# Fitting an antibody to a mixed polar and hydrophobic strand surface

A surface that interleaves charged and hydrophobic side chains poses an awkward problem: a binder must cover the greasy patches while replacing the water it strips from polar groups next door. Here that surface lay mainly across the strands of a DUF6894 family protein from Phyllobacterium.

Target, possibly one domain of the protein: MPSFRFEFHEGTKNNDITVEFIDHEAALAEAKRAAGKMLVDSAIDPAEWLIRVYNDSEELIGTIFRNDLLNG

Starting antibody Fv: VH: EVQLLESGGGLVQPGGSLRLSCAVSGITFSESYMNWVRQAPGKGLEWIGIIWSNGDTNYATWAKGRFTISRDNSKNTVYLQMNSLRAEDTAVYYCARAKTYRKVPRGIDLWGQGTLVTVSS VL: DIQMTQSPSSVSASVGDRVTITCQSSPSIGEVLLSWYQQKPGKAPKLLIYEALELQSGVPSRFSGSGSGTDFTLTISSLQPEDFATYYCGGWYSSLKTTTFGGGTKVEIK

Computed backbone of the complex, before any changes:
């Protein structure tokens, strides 16, 4: 299964994890799920944050901004 | 102290050629990714291209074929070869270092002072 | 072909005003790593914000970046006299491995 790298940007703290998914679409769906949890967990003092997803070749394939979730 | 110093600018006639140099100090040049960016008088910034540490290059579509970026790691220098120059190539030319993380450019964080190229008949 | 649509082209504001500048990437090209630059007359550009949100070292905290979809914003929360400058967005398009700048926004002190 292909690997995807998730870059979590939470103010000054950055965390990277690598996870395997069946495809690009599955990885982005998980990024959206993780972003939803981050939105709930950060409701008290919402700093700007985002999740970036990269494929095996370090190509950026998706970005989920905090504000993407606030509009929908 | 990091320093990026462009040189080689000047007056050149249309159709002419010019090679710009950018001397780099204060960083590990052999691992750096370097950009060339230009700015015509009174106009905005225009990206020309990037050279990776291994010597691979990518260019803006308009620059391909006329402009060539090269590097000499033994001299800590990046070059811009410009051919078939036109009046619209008149600009200040900057060399600039890519900020990187995981070998991916994340912005352009160090800029030289620029060197002026004037193409005039 | 590739454009970063930046607006407004100019703004006239007073010291203490909140200034907002926007930049839109090209959605048909793919994902972008967006940066904001400040340029004062006769000087090279200076990086302010990278990766849409991250403040470059040494940049005052009144500068901030945000984004949603392909829309990006630079905000100066309280304009200072030294912020008179031209601002550019610039984005690295990952799939093309190229950078494109916006057209610039001149911020003038009223």
């Amino acid at each position: 299964m292909p690997s995807f790298r998730f870059e979590f940007h939470e103010g000054t703290k950055n965390n990277d994890i690598t996870v395997e998914f069946i495809d690009h679409e599955a990885a982005l769906a998980e990024a959206k799920r993780a972003a939803g949890k981050m939105l709930v967990d950060s409701a008290i003092d919402p700093a700007e944050w985002l999740i970036r997803v990269y494929n095996d070749s370090e190509e950026l394939i998706g970005t989920i901004f905090r504000n993407d979730l606030l509009n929908g | 102290e990091v320093q990026l110093l462009e040189s080689g600018g000047g007056l050149v006639q249309p159709g002419g050629s010019l090679r710009l140099s950018c001397a780099v100090s204060g960083i590990t040049f052999s691992e750096s990714y370097m950009n060339w960016v230009r700015q015509a008088p009174g106009k905005g910034l225009e990206w020309i291209g990037i050279i990776w540490s291994n010597g691979d290059t990518n260019y803006a579509t308009w620059a391909k074929g006329r402009f060539t970026i090269s590097r000499d790691n033994s001299k800590n220098t990046v070059y811009l070869q410009m051919n078939s120059l036109r009046a619209e190539d008149t600009a200040v030319y900057y060399c600039a270092r890519a900020k990187t993380y995981r070998k991916v450019p994340r912005g352009i964080d160090l800029w030289g002072q620029g060197t002026l190229v004037t193409v005039s008949s | 072909d590739i454009q970063m649509t930046q607006s407004p082209s100019s703004v006239s504001a007073s010291v203490g005003d909140r200034v907002t500048i926007t930049c839109q990437s090209s959605p048909s090209i793919g994902e972008v790593l967006l940066s904001w630059y400040q340029q004062k007359p006769g000087k090279a550009p200076k990086l302010l914000i990278y990766e849409a949100l991250e403040l470059q070292s040494g940049v005052p905290s009144r500068f901030s970046g945000s984004g949603s979809g392909t829309d990006f914003t630079l905000t100066i929360s309280s304009l200072q006299p030294e912020d008179f400058a031209t601002y550019y967005c610039g984005g690295w398009y990952s799939s093309l491995k190229t950078t494109t700048f916006g057209g610039g926004t001149k911020v003038e002190i009223k």

Antibody residues carry H: or L: for the heavy or light chain, numbered sequentially along each. Residues without that prefix, such as H9 and L60, belong to the target. All structures and outcomes came from computational prediction, not from experiments.

Initially, CDR-H3 met R5, E7, D16 and Y54, while the light chain covered much of the stretch from E48 to D68. A script made each design by mutating the best one so far, called the parent sequence.

## 1. L:L53W

Predicted affinity diminished with L:L53W, so the parent sequence stayed. The CDR-L2 leucine had rested against E48, W49 and L50. Tryptophan may have been too bulky there, although the variant could not be placed reliably enough to tell.

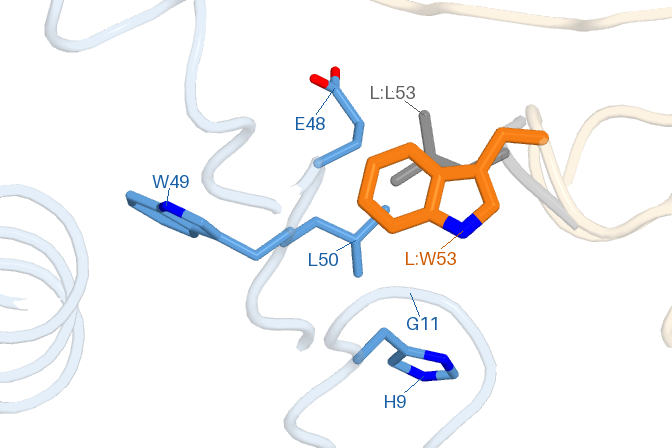
L:L53W near E48, W49 and L50, with the old side chain gray, the new one orange and target residues blue. Each close-up shows one of several predicted models, with close polar atoms joined by dashes; a bond that most other predictions lack is treated as absent in the text.

## 2. L:L33F

The L:L33F variant was modelled as a far weaker binder and was dropped. In CDR-L1, the leucine had lain against R52 and L60. No dependable structure emerged, but a rigid aromatic ring plausibly needed more room than these neighbours allowed.

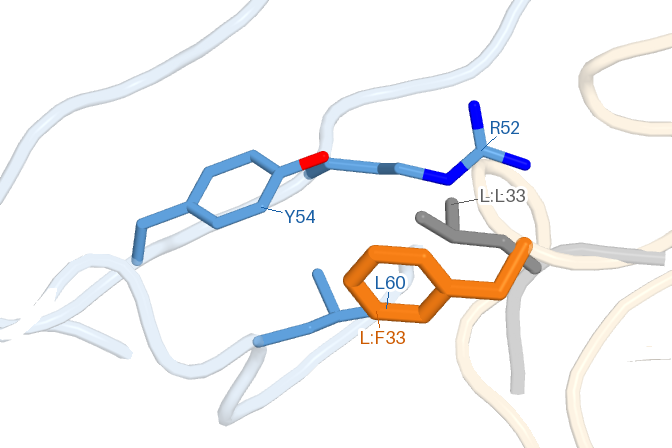
L:L33F overlaid on the parent's pose, near R52, Y54 and L60.

## 3. L:S94R

With L:S94R, the antibody was expected to bind much less readily, and serine stayed. This CDR-L3 residue had touched L60 and hydrogen-bonded to its backbone. Arginine's placement was uncertain; its length may have prevented that close approach.

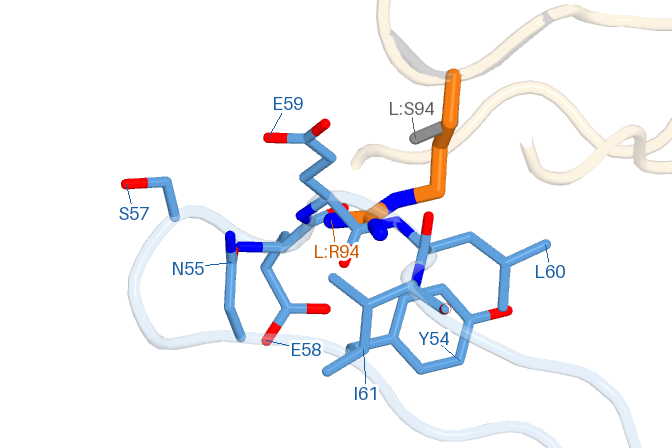
L:S94R overlaid on the parent's pose, near E58, E59 and L60.

## 4. H:Y101I/L:L33I

Computed affinity fell with H:Y101I/L:L33I, and neither mutation was kept. H:Y101 had packed against E7 and D16 and hydrogen-bonded to D16, which an isoleucine side chain cannot do. L:L33I moved a branch point beside R52 and L60. The complex was uncertain, and this design alone could not apportion the loss.

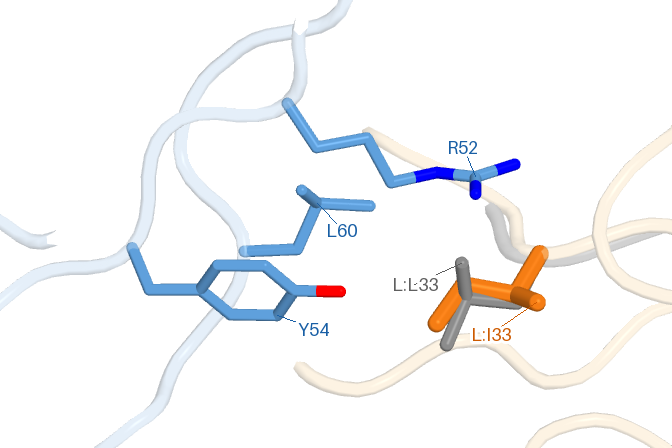
The L:L33I mutation beside R52, Y54 and L60.

## 5. H:R102H/L:S94W

The H:R102H/L:S94W variant was a far weaker predicted binder and was discarded. H:R102 had formed a salt bridge with D16 while lying against the like-charged R5. Shorter, mostly neutral histidine would probably lose that bridge, and tryptophan might crowd L60. Without a trustworthy pose, either explanation remained possible.

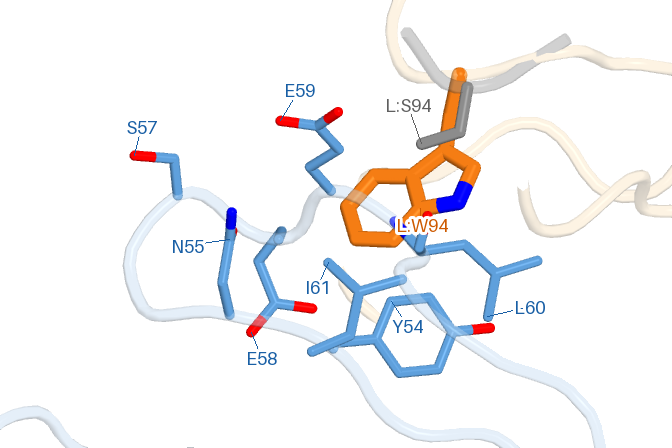
L:S94W overlaid on the parent's pose, near E58, E59 and L60.

## 6. L:E54N/L:S94D

Carrying L:E54N/L:S94D, the antibody was predicted to bind more readily, and it became the parent sequence. L:E54 had hydrogen-bonded to H9, whereas asparagine only grazed H9, G11 and T12. L:D94 preserved serine's packing and backbone hydrogen bond at L60.

Elsewhere, L:E31 left I61, L:L33 left L60, L:E51 lost a backbone hydrogen bond with R52, and H:R106 approached that same positive residue. These contacts did not explain the gain, and neither mutation could yet claim it.

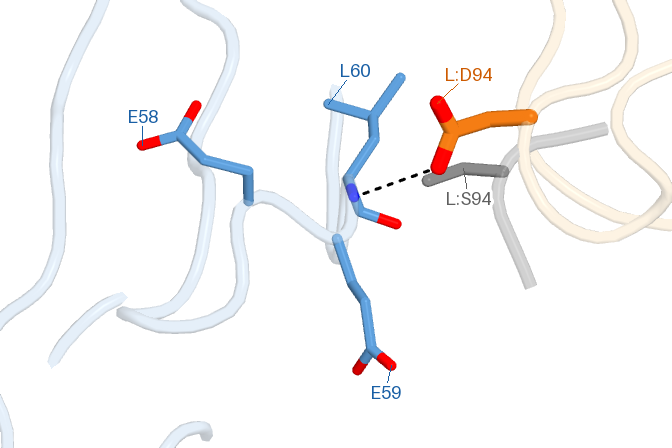
L:S94D beside E58, E59 and L60.

## 7. L:L53F

Modelled affinity improved with L:L53F, which was carried forward. Phenylalanine kept leucine's contacts with E48, W49 and L50 and also reached G11. Its flat ring apparently filled this space without tryptophan's excess bulk.

H:Y101 also gained packing against H9, L:N54 hydrogen-bonded to the G11 backbone, and the L:G67 backbone bonded to N67, although L:S66 lost contact with E48.

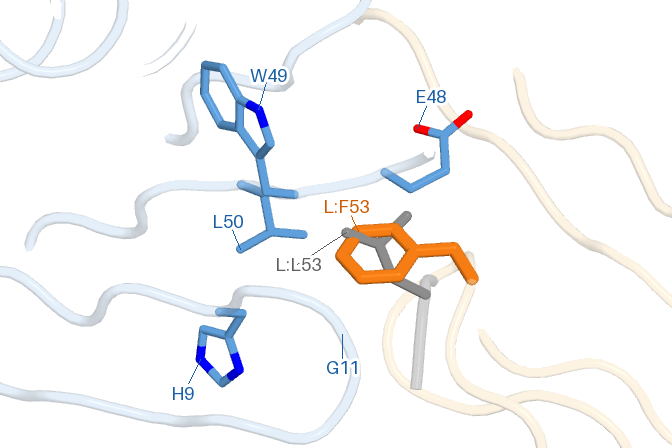
L:L53F among G11, E48, W49 and L50.

## 8. L:E31T

The L:E31T variant came out as the weaker predicted binder, so glutamate remained. It had lain along L60 and G62 and hydrogen-bonded to T63. Threonine kept only the L60 contact, suggesting that it was too short to span this strand. H:Y101 also lost its packing against H9.

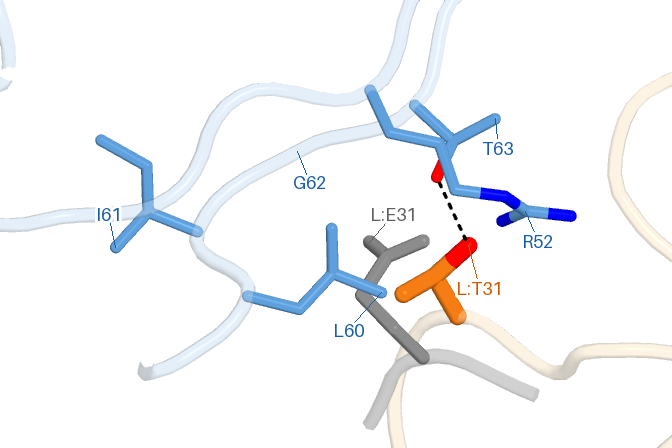
L:E31T beside L60, G62 and T63.

## 9. H:Y101P/L:N54P

With H:Y101P/L:N54P, the antibody was expected to bind far less readily, and the pair was rejected. The tyrosine had covered E7, H9, N14 and D16, bonding to the last, while the asparagine had bonded to G11. Proline lacks their polar groups and restricts the backbone, so either loop might have suffered. No reliable pose settled the matter.

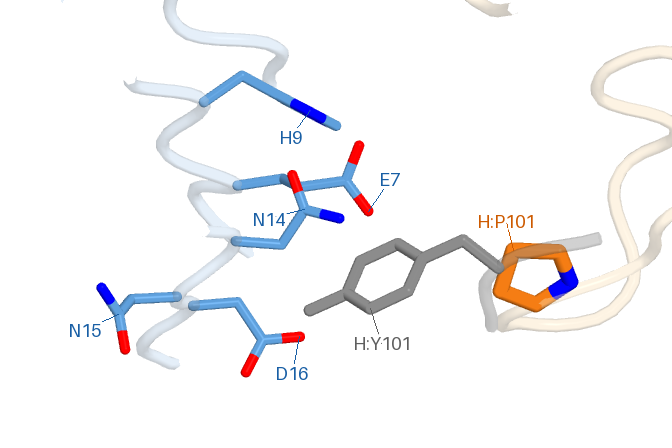
H:Y101P near E7, H9, N14 and D16.

## 10. L:N54G

Predicted affinity rose with L:N54G, which joined the parent sequence. Glycine gave up the hydrogen bond to G11 and merely brushed that residue, but neighbouring L:F53 gained contact with H9. Removing the side chain may have let the loop settle its ring more favourably, outweighing the lost bond.

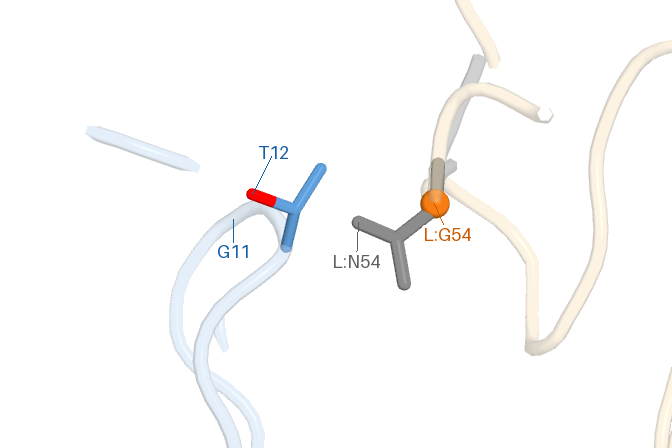
L:N54G beside G11 and T12.

## 11. L:L33I

The L:L33I variant was modelled as about equally strong, leaving the parent sequence unchanged. Isoleucine kept the R52 contact and added L60, while H:V104 met Y54 and the L:V32 backbone bonded to R52. Extra contacts thus brought no clear benefit. This tolerance pointed toward H:Y101I as the liability in design 4, though the background had since changed.

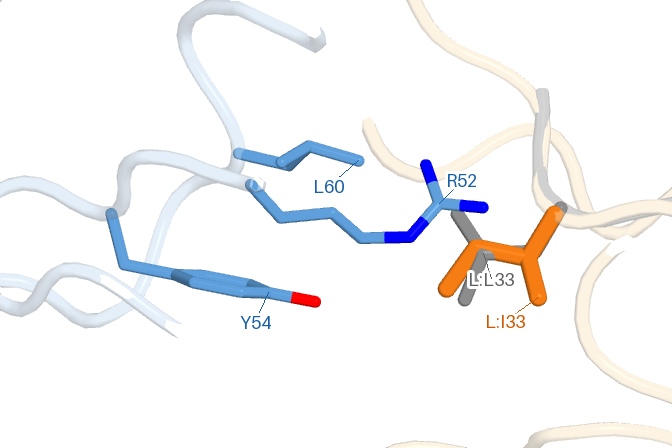
L:L33I beside R52, Y54 and L60.

## 12. L:L33A/L:D94N

Bearing L:L33A/L:D94N, the antibody was predicted to bind much less readily, and both mutations were dropped. Alanine scarcely reached R52, and asparagine lost the packing and hydrogen bond at L60, only skimming E58.

The L:V32 backbone gained a bond to R52, but H:Y101 lost packing against D16, and L:E31 lost its G62 contact and its bond to the T63 backbone. Reduced bulk, lost charge or both could have loosened the interface.

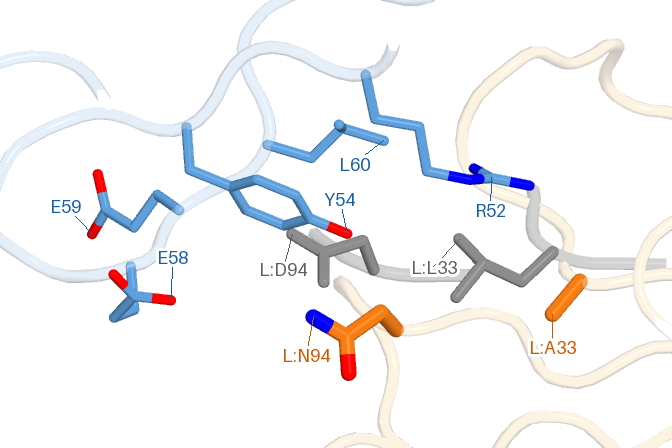
L:L33A/L:D94N near R52, E58 and L60.

## 13. L:G54T/L:D94L

Computed affinity dropped sharply with L:G54T/L:D94L, so the parent sequence stood. Threonine added a branched side chain near G11, and leucine removed the polar group beside the L60 backbone. Either could have been costly, and the variant had no convincing placement.

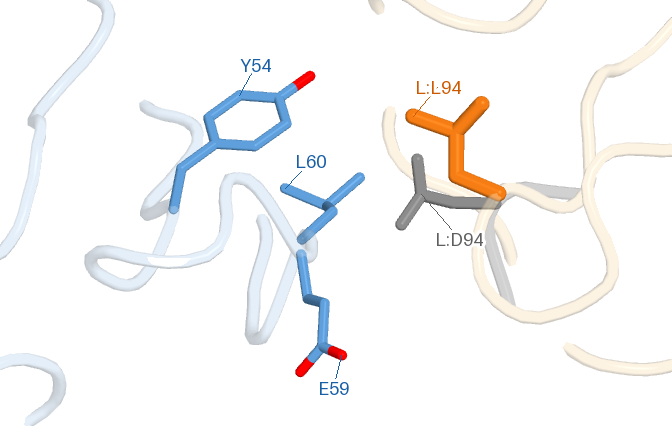
L:D94L overlaid on the parent's pose, near Y54, E59 and L60.

## 14. L:F53W

The L:F53W variant was a far weaker predicted binder and was set aside. Phenylalanine had fitted among H9, G11, E48, W49 and L50, whereas tryptophan again yielded no reliable complex. Together with design 1, this suggested a site with room for one ring but not two.

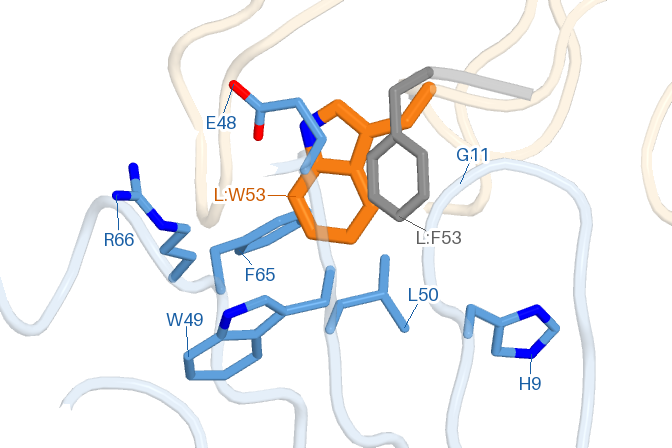
L:F53W overlaid on the parent's pose, among H9, G11, E48, W49 and L50.

## 15. L:D94S

With the reversion L:D94S, the antibody was expected to bind far less readily, so aspartate stayed. Serine kept the hydrogen bond to the L60 backbone but lost the packing there, and L:G67 lost its bond to N67. Renewed contacts of L:E31 with I61, L:L33 with L60 and L:A52 with F65 did not compensate.

This isolated aspartate's value in this background. Its cause remained unclear, since aspartate formed no salt bridge and nearby E59 was also acidic.

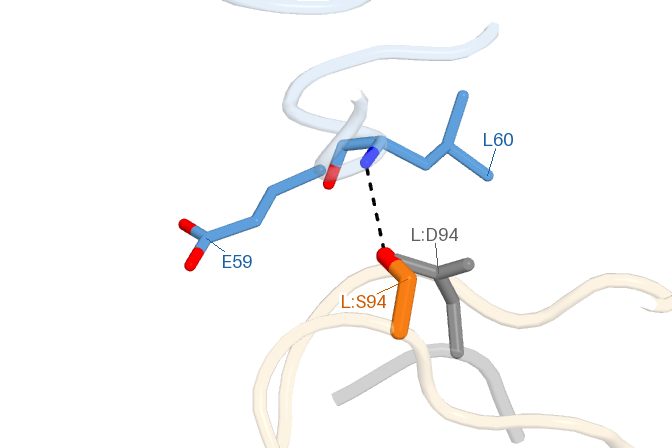
L:D94S beside E59 and L60.

## 16. L:Y50D/L:E51Y

Predicted affinity diminished greatly with L:Y50D/L:E51Y, and the pair was not kept. Framework residue L:Y50 had only grazed T12, but L:E51 had touched H9 and formed a salt bridge with R52, despite lying near E7. Tyrosine could not supply that bridge, a plausible cost, although the pose was uncertain and the new aspartate might also have contributed.

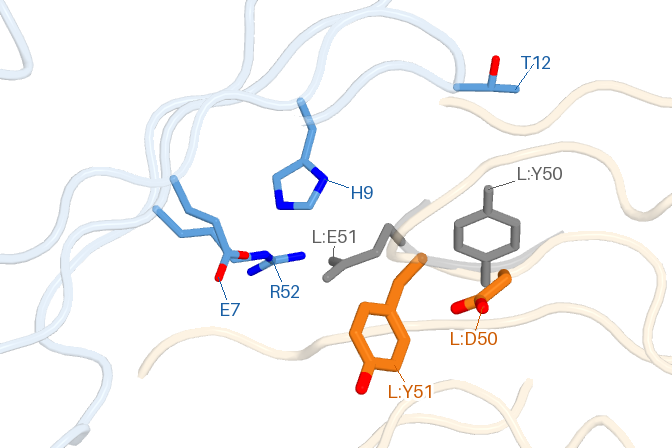
L:Y50D/L:E51Y overlaid on the parent's pose, near E7, H9, T12 and R52.

## What this target wants from a binder

The best sequence was design 10, carrying L:L53F/L:E54G/L:S94D relative to the start. It was predicted to bind far better than the starting antibody, with moderate confidence in the modelled interface.

Final Fv: VH: EVQLLESGGGLVQPGGSLRLSCAVSGITFSESYMNWVRQAPGKGLEWIGIIWSNGDTNYATWAKGRFTISRDNSKNTVYLQMNSLRAEDTAVYYCARAKTYRKVPRGIDLWGQGTLVTVSS VL: DIQMTQSPSSVSASVGDRVTITCQSSPSIGEVLLSWYQQKPGKAPKLLIYEAFGLQSGVPSRFSGSGSGTDFTLTISSLQPEDFATYYCGGWYDSLKTTTFGGGTKVEIK

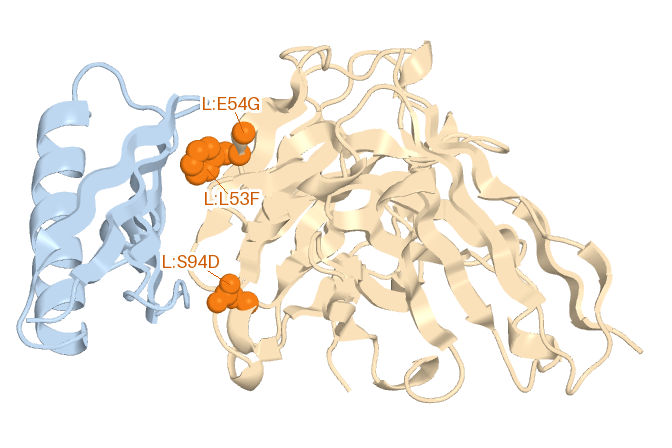
The final complex, with the target pale blue, the antibody pale orange and side chains differing from the start as orange spheres.

The predictions favoured phenylalanine at L:53 against H9, G11 and E48 through L50, glycine beside it at L:54, and aspartate at L:94 against L60. They preferred glutamate's reach at L:31 toward T63, and a medium aliphatic side chain, leucine or isoleucine, at L:33 beside R52.

The favoured interface also kept H:Y101's ring and its hydrogen bond to D16, plus salt bridges from H:R102 to D16 and L:E51 to R52, though these positions were mutated only in pairs. H:R106's bridge to E7 and the light-chain framework contacts with F65, N67, D68 and N71 went untested.

The predictions disfavoured tryptophan at L:53, phenylalanine at L:33, threonine at L:31, and arginine or a return to serine at L:94. Overall, they favoured closely fitting side chains over sheer bulk or additional contacts.